# Supplementary Note: Sequential Substitutions in a Minibinder Against a YkgJ Family Cysteine Cluster Protein

The target is a YkgJ family cysteine cluster protein from a Deltaproteobacteria bacterium.

Target sequence: MSVGAKKKKLFRIYKEFAKDARKYTKNIVCKPGCADCCIDVGSIDVTTLEGLVILDYLKTLTPPKQTFFQDQIKRNFEEKPRHRRLRCPFLNERNICSIYKVRPFSCRKLFSVETCGEKGPVIPRALWELGEKTVQKIYQLDDSGFSGHISYILMLLYNHKLRKSYLSGELSPSQLMDVIRKYNLIVNREMLKKQKILKLGTFRSTP

Starting minibinder, the first reference: MTLFEQAEDYLRSRGVDLPNPGAPMGAGISMELIRRARLAIFIAESTEDLIRRLDELAEESKREYGLKQ

Predicted starting complex, target first:
């Protein structure tokens, strides 16, 4: 499947999730201008495919805006090792996401039925489960890629050599193991394999 | 249930305060532990190795964050 076809499929996955999630989101309190989960991007993971979609969008902006966002992403990349919480580089001064139309699934799956505050979102069980299943579909779609923190994935994709190798489908995990270890990346294909052979279902936990 | 969800439930069984479905998600600490659990899945060579790594994570969280069982 070509990268172009994968991008179209990714947006179909987003659309299907939104459709299936609708029955669980009738009582959500999330609205434009509320950016509680975006103020702390310490937990925002993306796939390389989603990172490409974001960078493609940024390339449509004016050159000054492209430079601005690249600099903000670089600052986030440099700060991430020292900070568990970071303000998203795409969150503007009005607390609105500058890349809303192309935001990654991590940002599409977060809903709350209560005001988040310091406790974070309250997500209905069925919606959480649907989100976890959707992450698996995205890993399957981007099976030749990586996943990790948005700051790391975007900076790696700014490296023309790495991006070209990823796009060709010739990217060898063994050639990048130092990068993978340094930035705590997940190789999507290998994670899918692990989920087929590893089982924790023999441990039935109760609170 | 996905392996991600199984690992989350396992950590909860060891007293780690992770977001429960229908409950507030923690302000960054719980999400960091979820991220570390997913990394443990990726690194693990066997189910036994995964359990060991999740037990280590649970012990680290108790020392770092004072989490209750």

Every effect reported here rests on how a structure prediction model scored the interface; structures and outcomes alike were computed, not measured.

## A27Y

By the model's reckoning, the A27Y mutant was a stronger binder than the reference, and it became the new reference. Position 27 lies at the start of the binder's second helix. A27 made only light contact with target D40, R85 and E118. Y27 touched a different patch, K119, G120 and P121, and just as lightly. Elsewhere, binder E64 lost its salt bridge with target R84. The larger side chain may have helped by reaching a new part of the surface, but such slight contacts explain the gain only weakly.

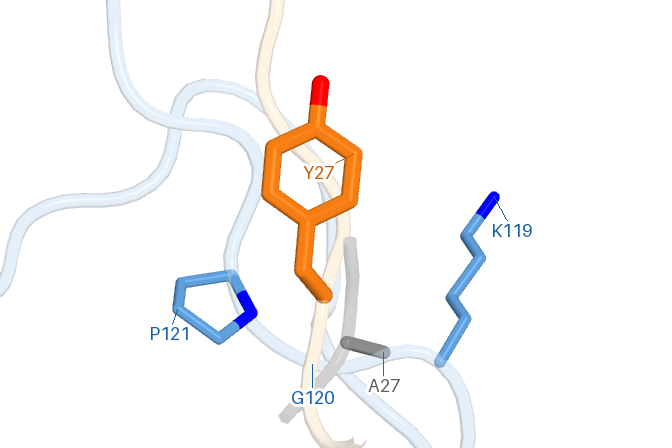
Close-up of A27Y, with the old side chain in gray, the new one in orange and target residues K119, G120 and P121 in blue; the old binder is laid onto the new pose. Throughout, dashed lines are the polar contacts of just the one model drawn; the text goes by what most predictions agree on, which may be fewer bonds.

## E8L, P21V, A23V, L54F

Taken together, E8L, P21V, A23V and L54F are best thought of as a predicted downgrade to binding, and the reference was kept. In the reference, E8 on helix 1 hydrogen-bonded to target W128 but sat near the like-charged E132. P21, in the loop after that helix, packed against R125. A23 in the same loop and L54 on helix 3 made slight contact with I123 and L200, respectively. The model did not place the mutant confidently, so its new contacts cannot be read, and the loss cannot be assigned to any one of the four substitutions.

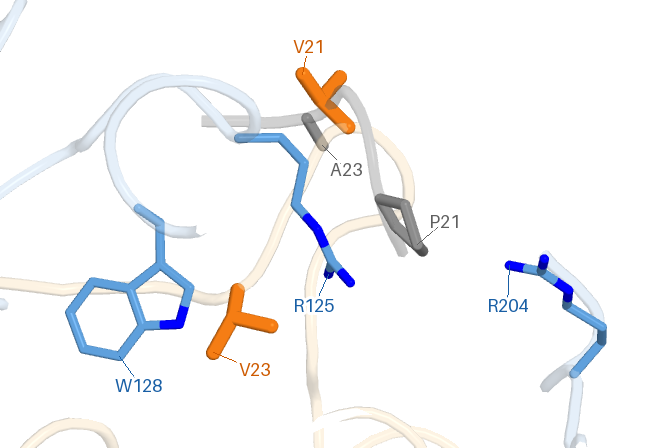
Close-up of P21V and A23V, with the variant laid onto the earlier design's pose and target residues R125, W128 and R204 shown.

## P19A, G28E, R35H, F42V

Predicted binding of the binder to the target, given P19A, G28E, R35H and F42V, rose, and this mutant became the reference. In the first loop, A19 packed against target W128, where P19 had made no steady contact. On helix 2, G28 had only grazed D40, whereas E28 formed a salt bridge with R85. R35 gave up its salt bridge with D45; H35 hydrogen-bonded to D45 and to the backbone of N184, and also packed on I186. V42 kept its contacts with E190 and M191 and its backbone hydrogen bond to K194, but lost F42's packing on I186 and V187. The opposite charges of E28 and R85 offer one plausible reason for the gain. The whole pose shifted, however, and the four effects were not separated.

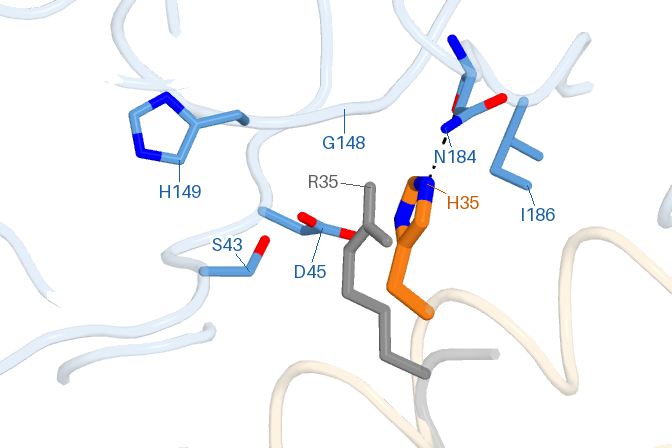
Close-up of R35H with target residues S43, D45, G148, H149, N184 and I186.

## R38Y, L39V

The likely effect of R38Y with L39V was that predicted binding got much weaker, and the reference stayed in place. Both positions are on helix 2. R38 formed a salt bridge with target E132 and packed on Y139, I186 and M191, although the like-charged K109 was nearby. L39 packed on N184 and I186. No reliable arrangement of the mutant emerged. Tyrosine cannot replace arginine's positive charge opposite E132, which may have contributed, but the part played by L39V is unknown.

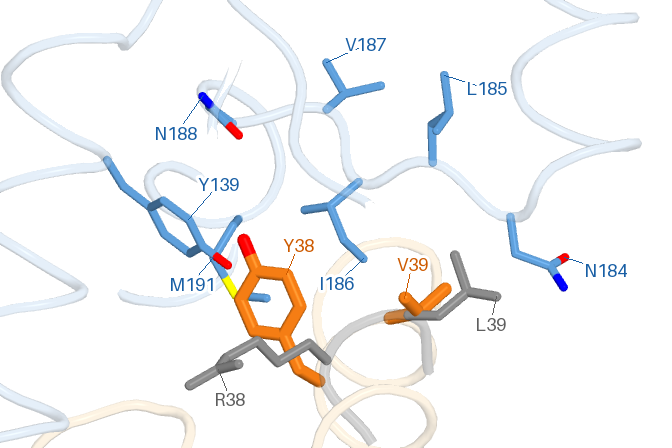
Close-up of R38Y and L39V, with the variant laid onto the earlier design's pose and target residues Y139, N184, L185, I186, V187, N188 and M191 shown.

## Y27W, I41W

Of the two, the reference and the mutant carrying Y27W and I41W, the better predicted binder was the reference, by a wide margin, so it was retained. Y27 now packed on target L110 and P121. Further along helix 2, I41 packed on M191 and K194. The model lost confidence in how the mutant docked, leaving no dependable contacts for either tryptophan. Tryptophan is much larger than isoleucine, and position 41 may lack room for it, but the paired change leaves this unproven.

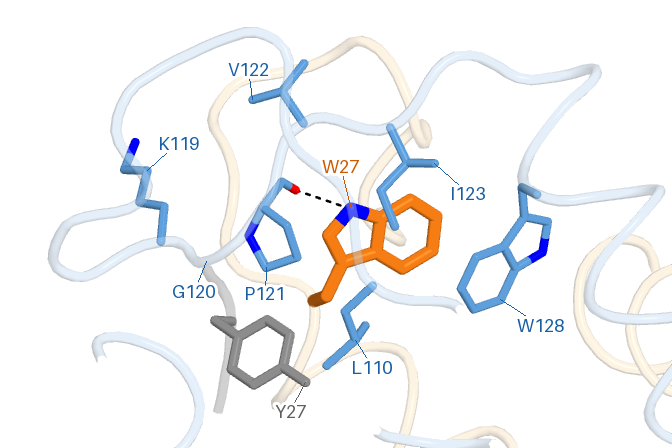
Close-up of Y27W with target residues L110, K119, G120, P121, V122, I123 and W128.

## I43N, Y65F

The mutant with I43N and Y65F was, by the model's reckoning, a stronger binder than the reference, and it was carried forward. Position 43, near the end of helix 2, made slight contact with target K194 both as isoleucine and as asparagine. On helix 3, F65 packed on R84 just as Y65 had. The aromatic ring was thus kept while the hydroxyl was lost, which suggests that the hydroxyl was dispensable. The visible gains lay elsewhere: binder M31 packed on S43, and E32 hydrogen-bonded to the same residue. Which substitution drove the improvement is unresolved.

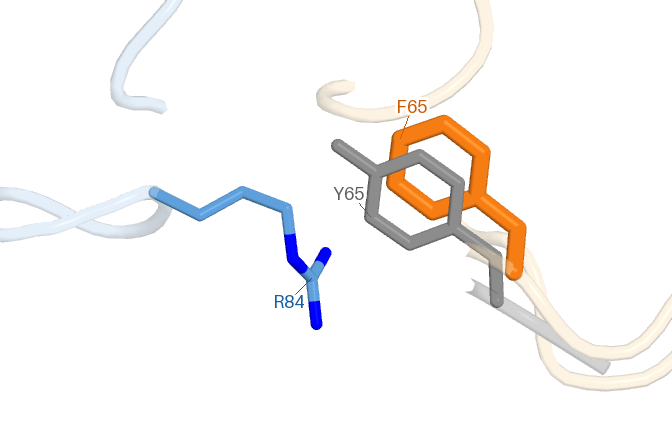
Close-up of Y65F with target residue R84.

## H35Y

H35Y is best thought of as a neutral edit for predicted binding; it was not carried forward. H35, on helix 2, hydrogen-bonded to target D45 and to the backbone of N184, and packed on D45 and I186. Y35 lost the hydrogen bond to D45 but still packed on that residue and on I186. It also packed on G148, and its side chain hydrogen-bonded to the backbones of S147 and N184. Both side chains are aromatic and can hydrogen-bond, which may be why one could stand in for the other.

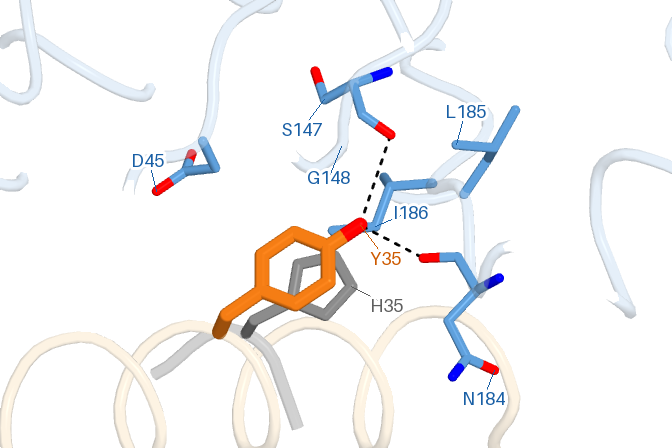
Close-up of H35Y with target residues D45, S147, G148, N184, L185 and I186.

## N20F, M31H, I41D

Predicted binding, given N20F, M31H and I41D, dropped sharply, and the reference was unchanged. N20, in the first loop, had only brushed target P121, V122 and I123. On helix 2, M31 packed on S43, and I41 packed on M191 and K194. The mutant's predicted placement was too uncertain to supply replacement contacts. A charged aspartate is a poor substitute for isoleucine against M191, which is one possible cause among three simultaneous changes.

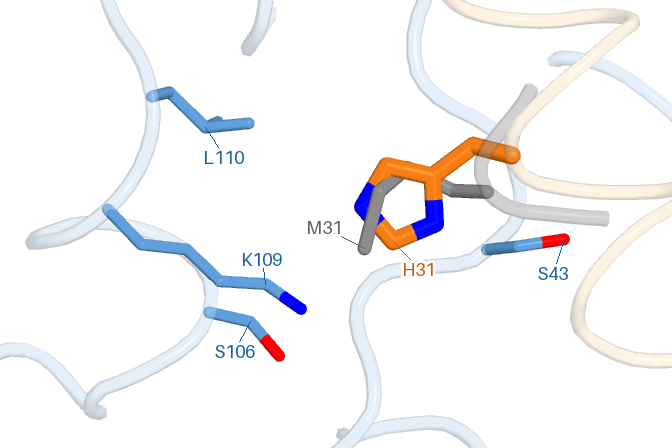
Close-up of M31H with target residues S43, S106, K109 and L110.

## P21I, G22K, T47S

The likely effect of P21I, G22K and T47S together was that predicted binding got stronger, and this mutant became the reference. Neither P21 nor I21 made steady contact with the target, and K22 lost the slight contact that G22 had with K119. At the start of helix 3, S47 kept T47's side-chain hydrogen bond to the backbone of K199, probably because both residues carry a hydroxyl. Away from the edits, binder T2 packed on Q195, and M25 gained a backbone-to-backbone hydrogen bond with E118. The contacts at the edited positions do not account for the improvement.

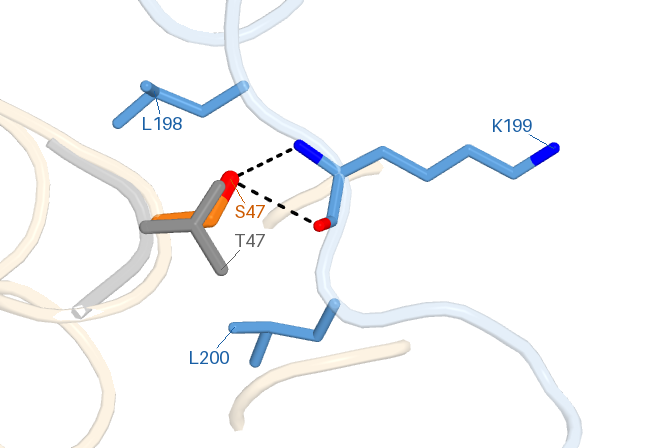
Close-up of T47S with target residues L198, K199 and L200.

## A23V

Of the two, the reference and the A23V mutant, the better predicted binder was the reference, which was kept. A23, in the first loop, made light contact with target E118 and K119, while V23 packed on K119 and V122. Binder E28 also gained a salt bridge with R85, but E8 lost its salt bridge with R125. As the only substitution, A23V can be held responsible for the predicted loss, yet the contacts do not clearly explain it. More packing at the edited position was not enough to improve the result.

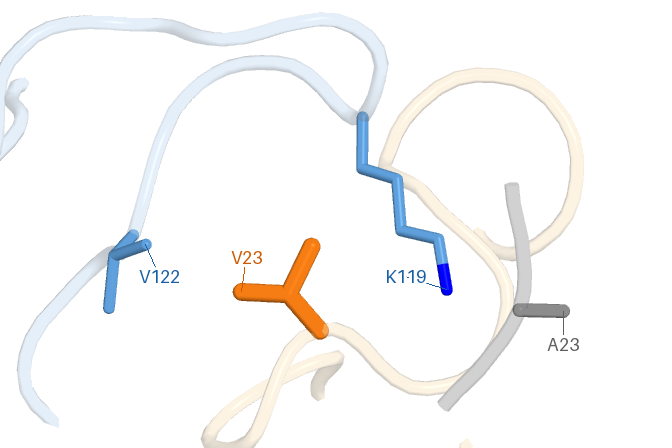
Close-up of A23V, with the old binder laid onto the new pose and target residues K119 and V122 shown.

## E8A, Y27I, I34S

By the model's reckoning, the mutant with E8A, Y27I and I34S was a stronger binder than the reference, and it was adopted. On helix 1, E8 had formed a salt bridge with target R125 and a hydrogen bond to W128; A8 retained only the packing on W128. Binder D9 now formed a salt bridge with R125. On helix 2, I27 packed on C37, L110 and P121, adding C37 to the contacts made by Y27. S34 lost I34's packing on W128, while binder F4 gained contact with that tryptophan and M31 with I44. The contacts of T2 with Q195 and M25 with E118 disappeared. Nonpolar I27 probably suits its largely nonpolar surroundings, but its contribution was not isolated.

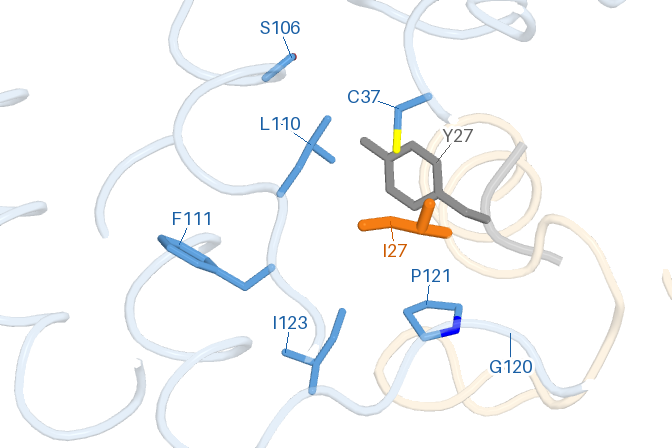
Close-up of Y27I with target residues C37, S106, L110, F111, G120, P121 and I123.

## L3Y, N20F

L3Y with N20F is best thought of as a predicted downgrade to binding, and the reference stood. On helix 1, L3 packed on target K194, Q195 and L198, and its backbone hydrogen-bonded to Q195. Y3 packed on Q195, L198 and L200, with its side chain hydrogen-bonding to the backbones of L198 and K199. F20 packed on V122, where N20 had only grazed P121. Three contacts vanished elsewhere: Q6 with the backbone of L200, D9 with R125, and E32 with S43. These losses may have outweighed the new contacts, but the two substitutions cannot be separated.

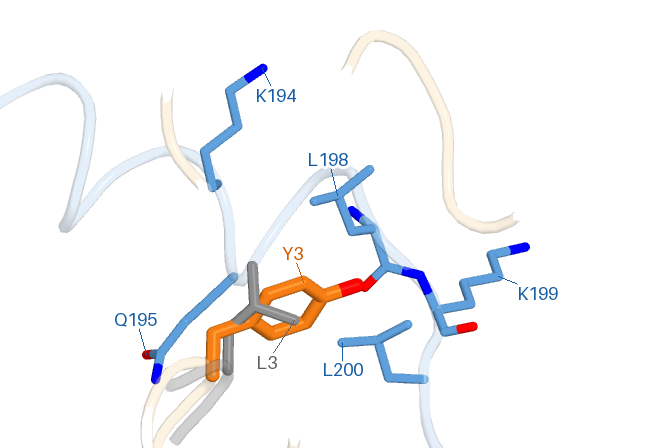
Close-up of L3Y with target residues K194, Q195, L198, K199 and L200.

## P24T, E28Q, R38F

Predicted binding, given P24T, E28Q and R38F, dropped, so the reference was retained. In the loop, T24 lost P24's slight contact with target G117 and E118. On helix 2, E28 had formed a salt bridge with R84 and packed on R85; Q28 only skimmed C37, D40 and S43. F38 preserved R38's packing on I186 and M191 but not its salt bridge with E132. Binder E64 regained a salt bridge with R84. The loss of two charged pairings is a reasonable explanation, although their separate costs are unknown.

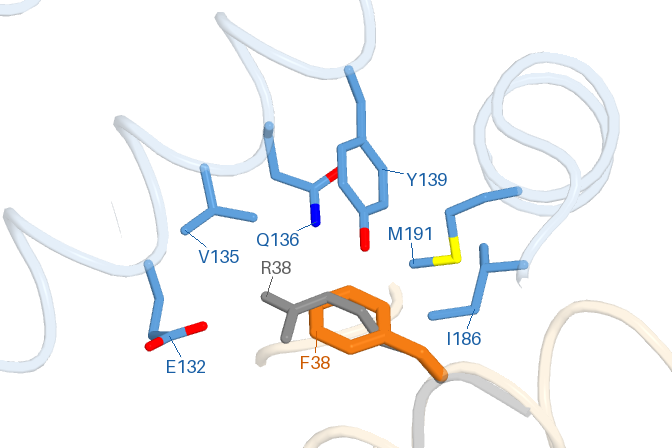
Close-up of R38F with target residues E132, V135, Q136, Y139, I186 and M191.

## A23V, M25G, S34T

The likely effect of A23V, M25G and S34T together was that predicted binding got neither stronger nor weaker, and the reference was kept. V23 made light contact with target E118, K119 and G120, much as A23 had. M25, also in the loop, had packed on D40 and R85, but G25 merely touched R85. Neither S34 nor T34, on helix 2, made steady contact. Binder E28 gained packing on R84, which may have partly offset the loss of methionine's larger side chain.

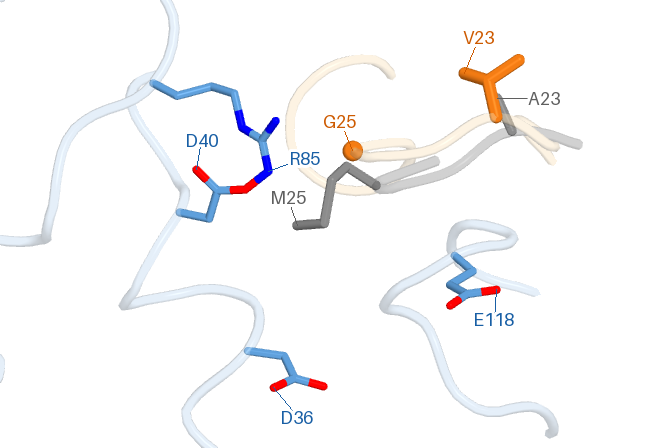
Close-up of M25G and A23V with target residues D36, D40, R85 and E118.

## I27A, R38E, I41P, L54F

Of the two, the reference and the mutant with I27A, R38E, I41P and L54F, the better predicted binder was by far the reference, which remained in place. I27 packed on target C37, L110 and P121; R38 formed a salt bridge with E132 and packed on I186 and M191; I41 packed on M191 and K194; and L54, on helix 3, lightly touched L200. The mutant had no trustworthy docked structure. R38E would set a negative charge near the negative E132, a likely handicap, though not one that can be separated from the other three changes.

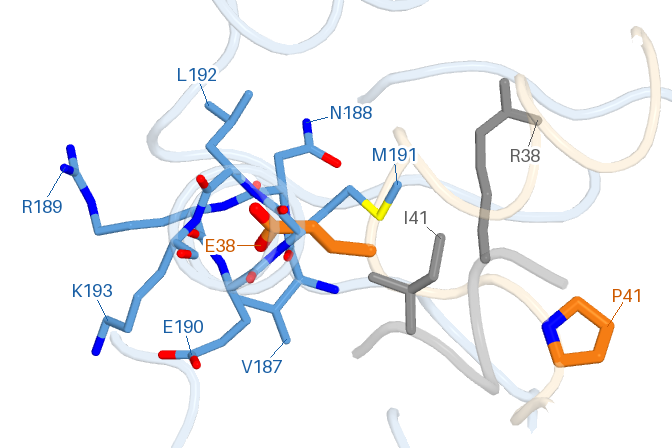
Close-up of R38E and I41P, with the variant laid onto the earlier design's pose and target residues V187, N188, R189, E190, M191, L192 and K193 shown.

## Overall best design

The best design was the mutant that introduced E8A, Y27I and I34S on top of the earlier accepted substitutions. It was predicted to bind far better than the starting minibinder.

Final sequence: MTLFEQAADYLRSRGVDLANIKAPMGIEISMELSHRARLAIVNAESSEDLIRRLDELAEESKREFGLKQ

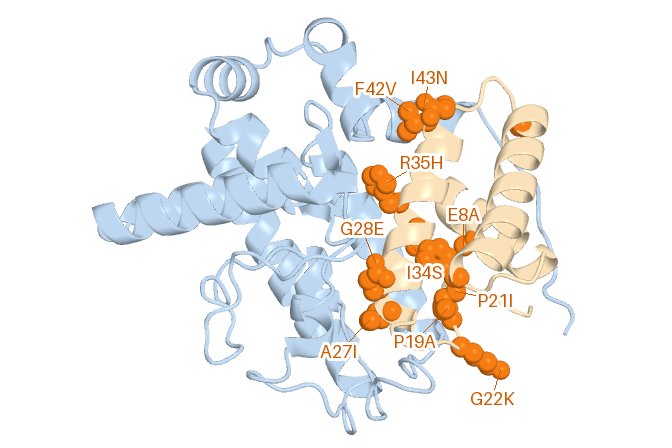
The whole final complex, with the target in pale blue, the binder in pale orange and the side chains that differ from the start as orange spheres.

## What this target wants from a binder

The predictions favor a central helix that combines nonpolar contacts with well-placed charges. Position 38 carries an arginine facing target E132; tyrosine, phenylalanine and glutamate there all appeared in weaker predicted mutants, though never alone. Position 41 favors isoleucine beside M191 and K194, as tryptophan, aspartate and proline all occurred in combinations predicted to be much weaker. Position 27 appears to suit isoleucine near C37, L110 and P121. Position 35 accepted histidine or tyrosine about equally.

Acidic side chains suit the target's arginines: E28 faces R84 and R85, while D9 and D17 pair with R125. On helix 1, L3 packs near K194, Q195 and L198, and the side chain of Q6 hydrogen-bonds to the backbones of L200 and G201. On helix 3, L50 and I51 pack on L200, a hydroxyl at position 47 reaches the backbone of K199, and an aromatic ring at position 65 covers R84.

The predictions advise against removing or reversing the charge at position 38, and against bulky, charged or helix-disrupting residues at position 41. Valine at position 23 was unfavorable when tested alone, though neutral in a later combination. Phenylalanine at positions 20 and 54 appeared only in mutants predicted to be weaker, always with other changes, so caution there is provisional.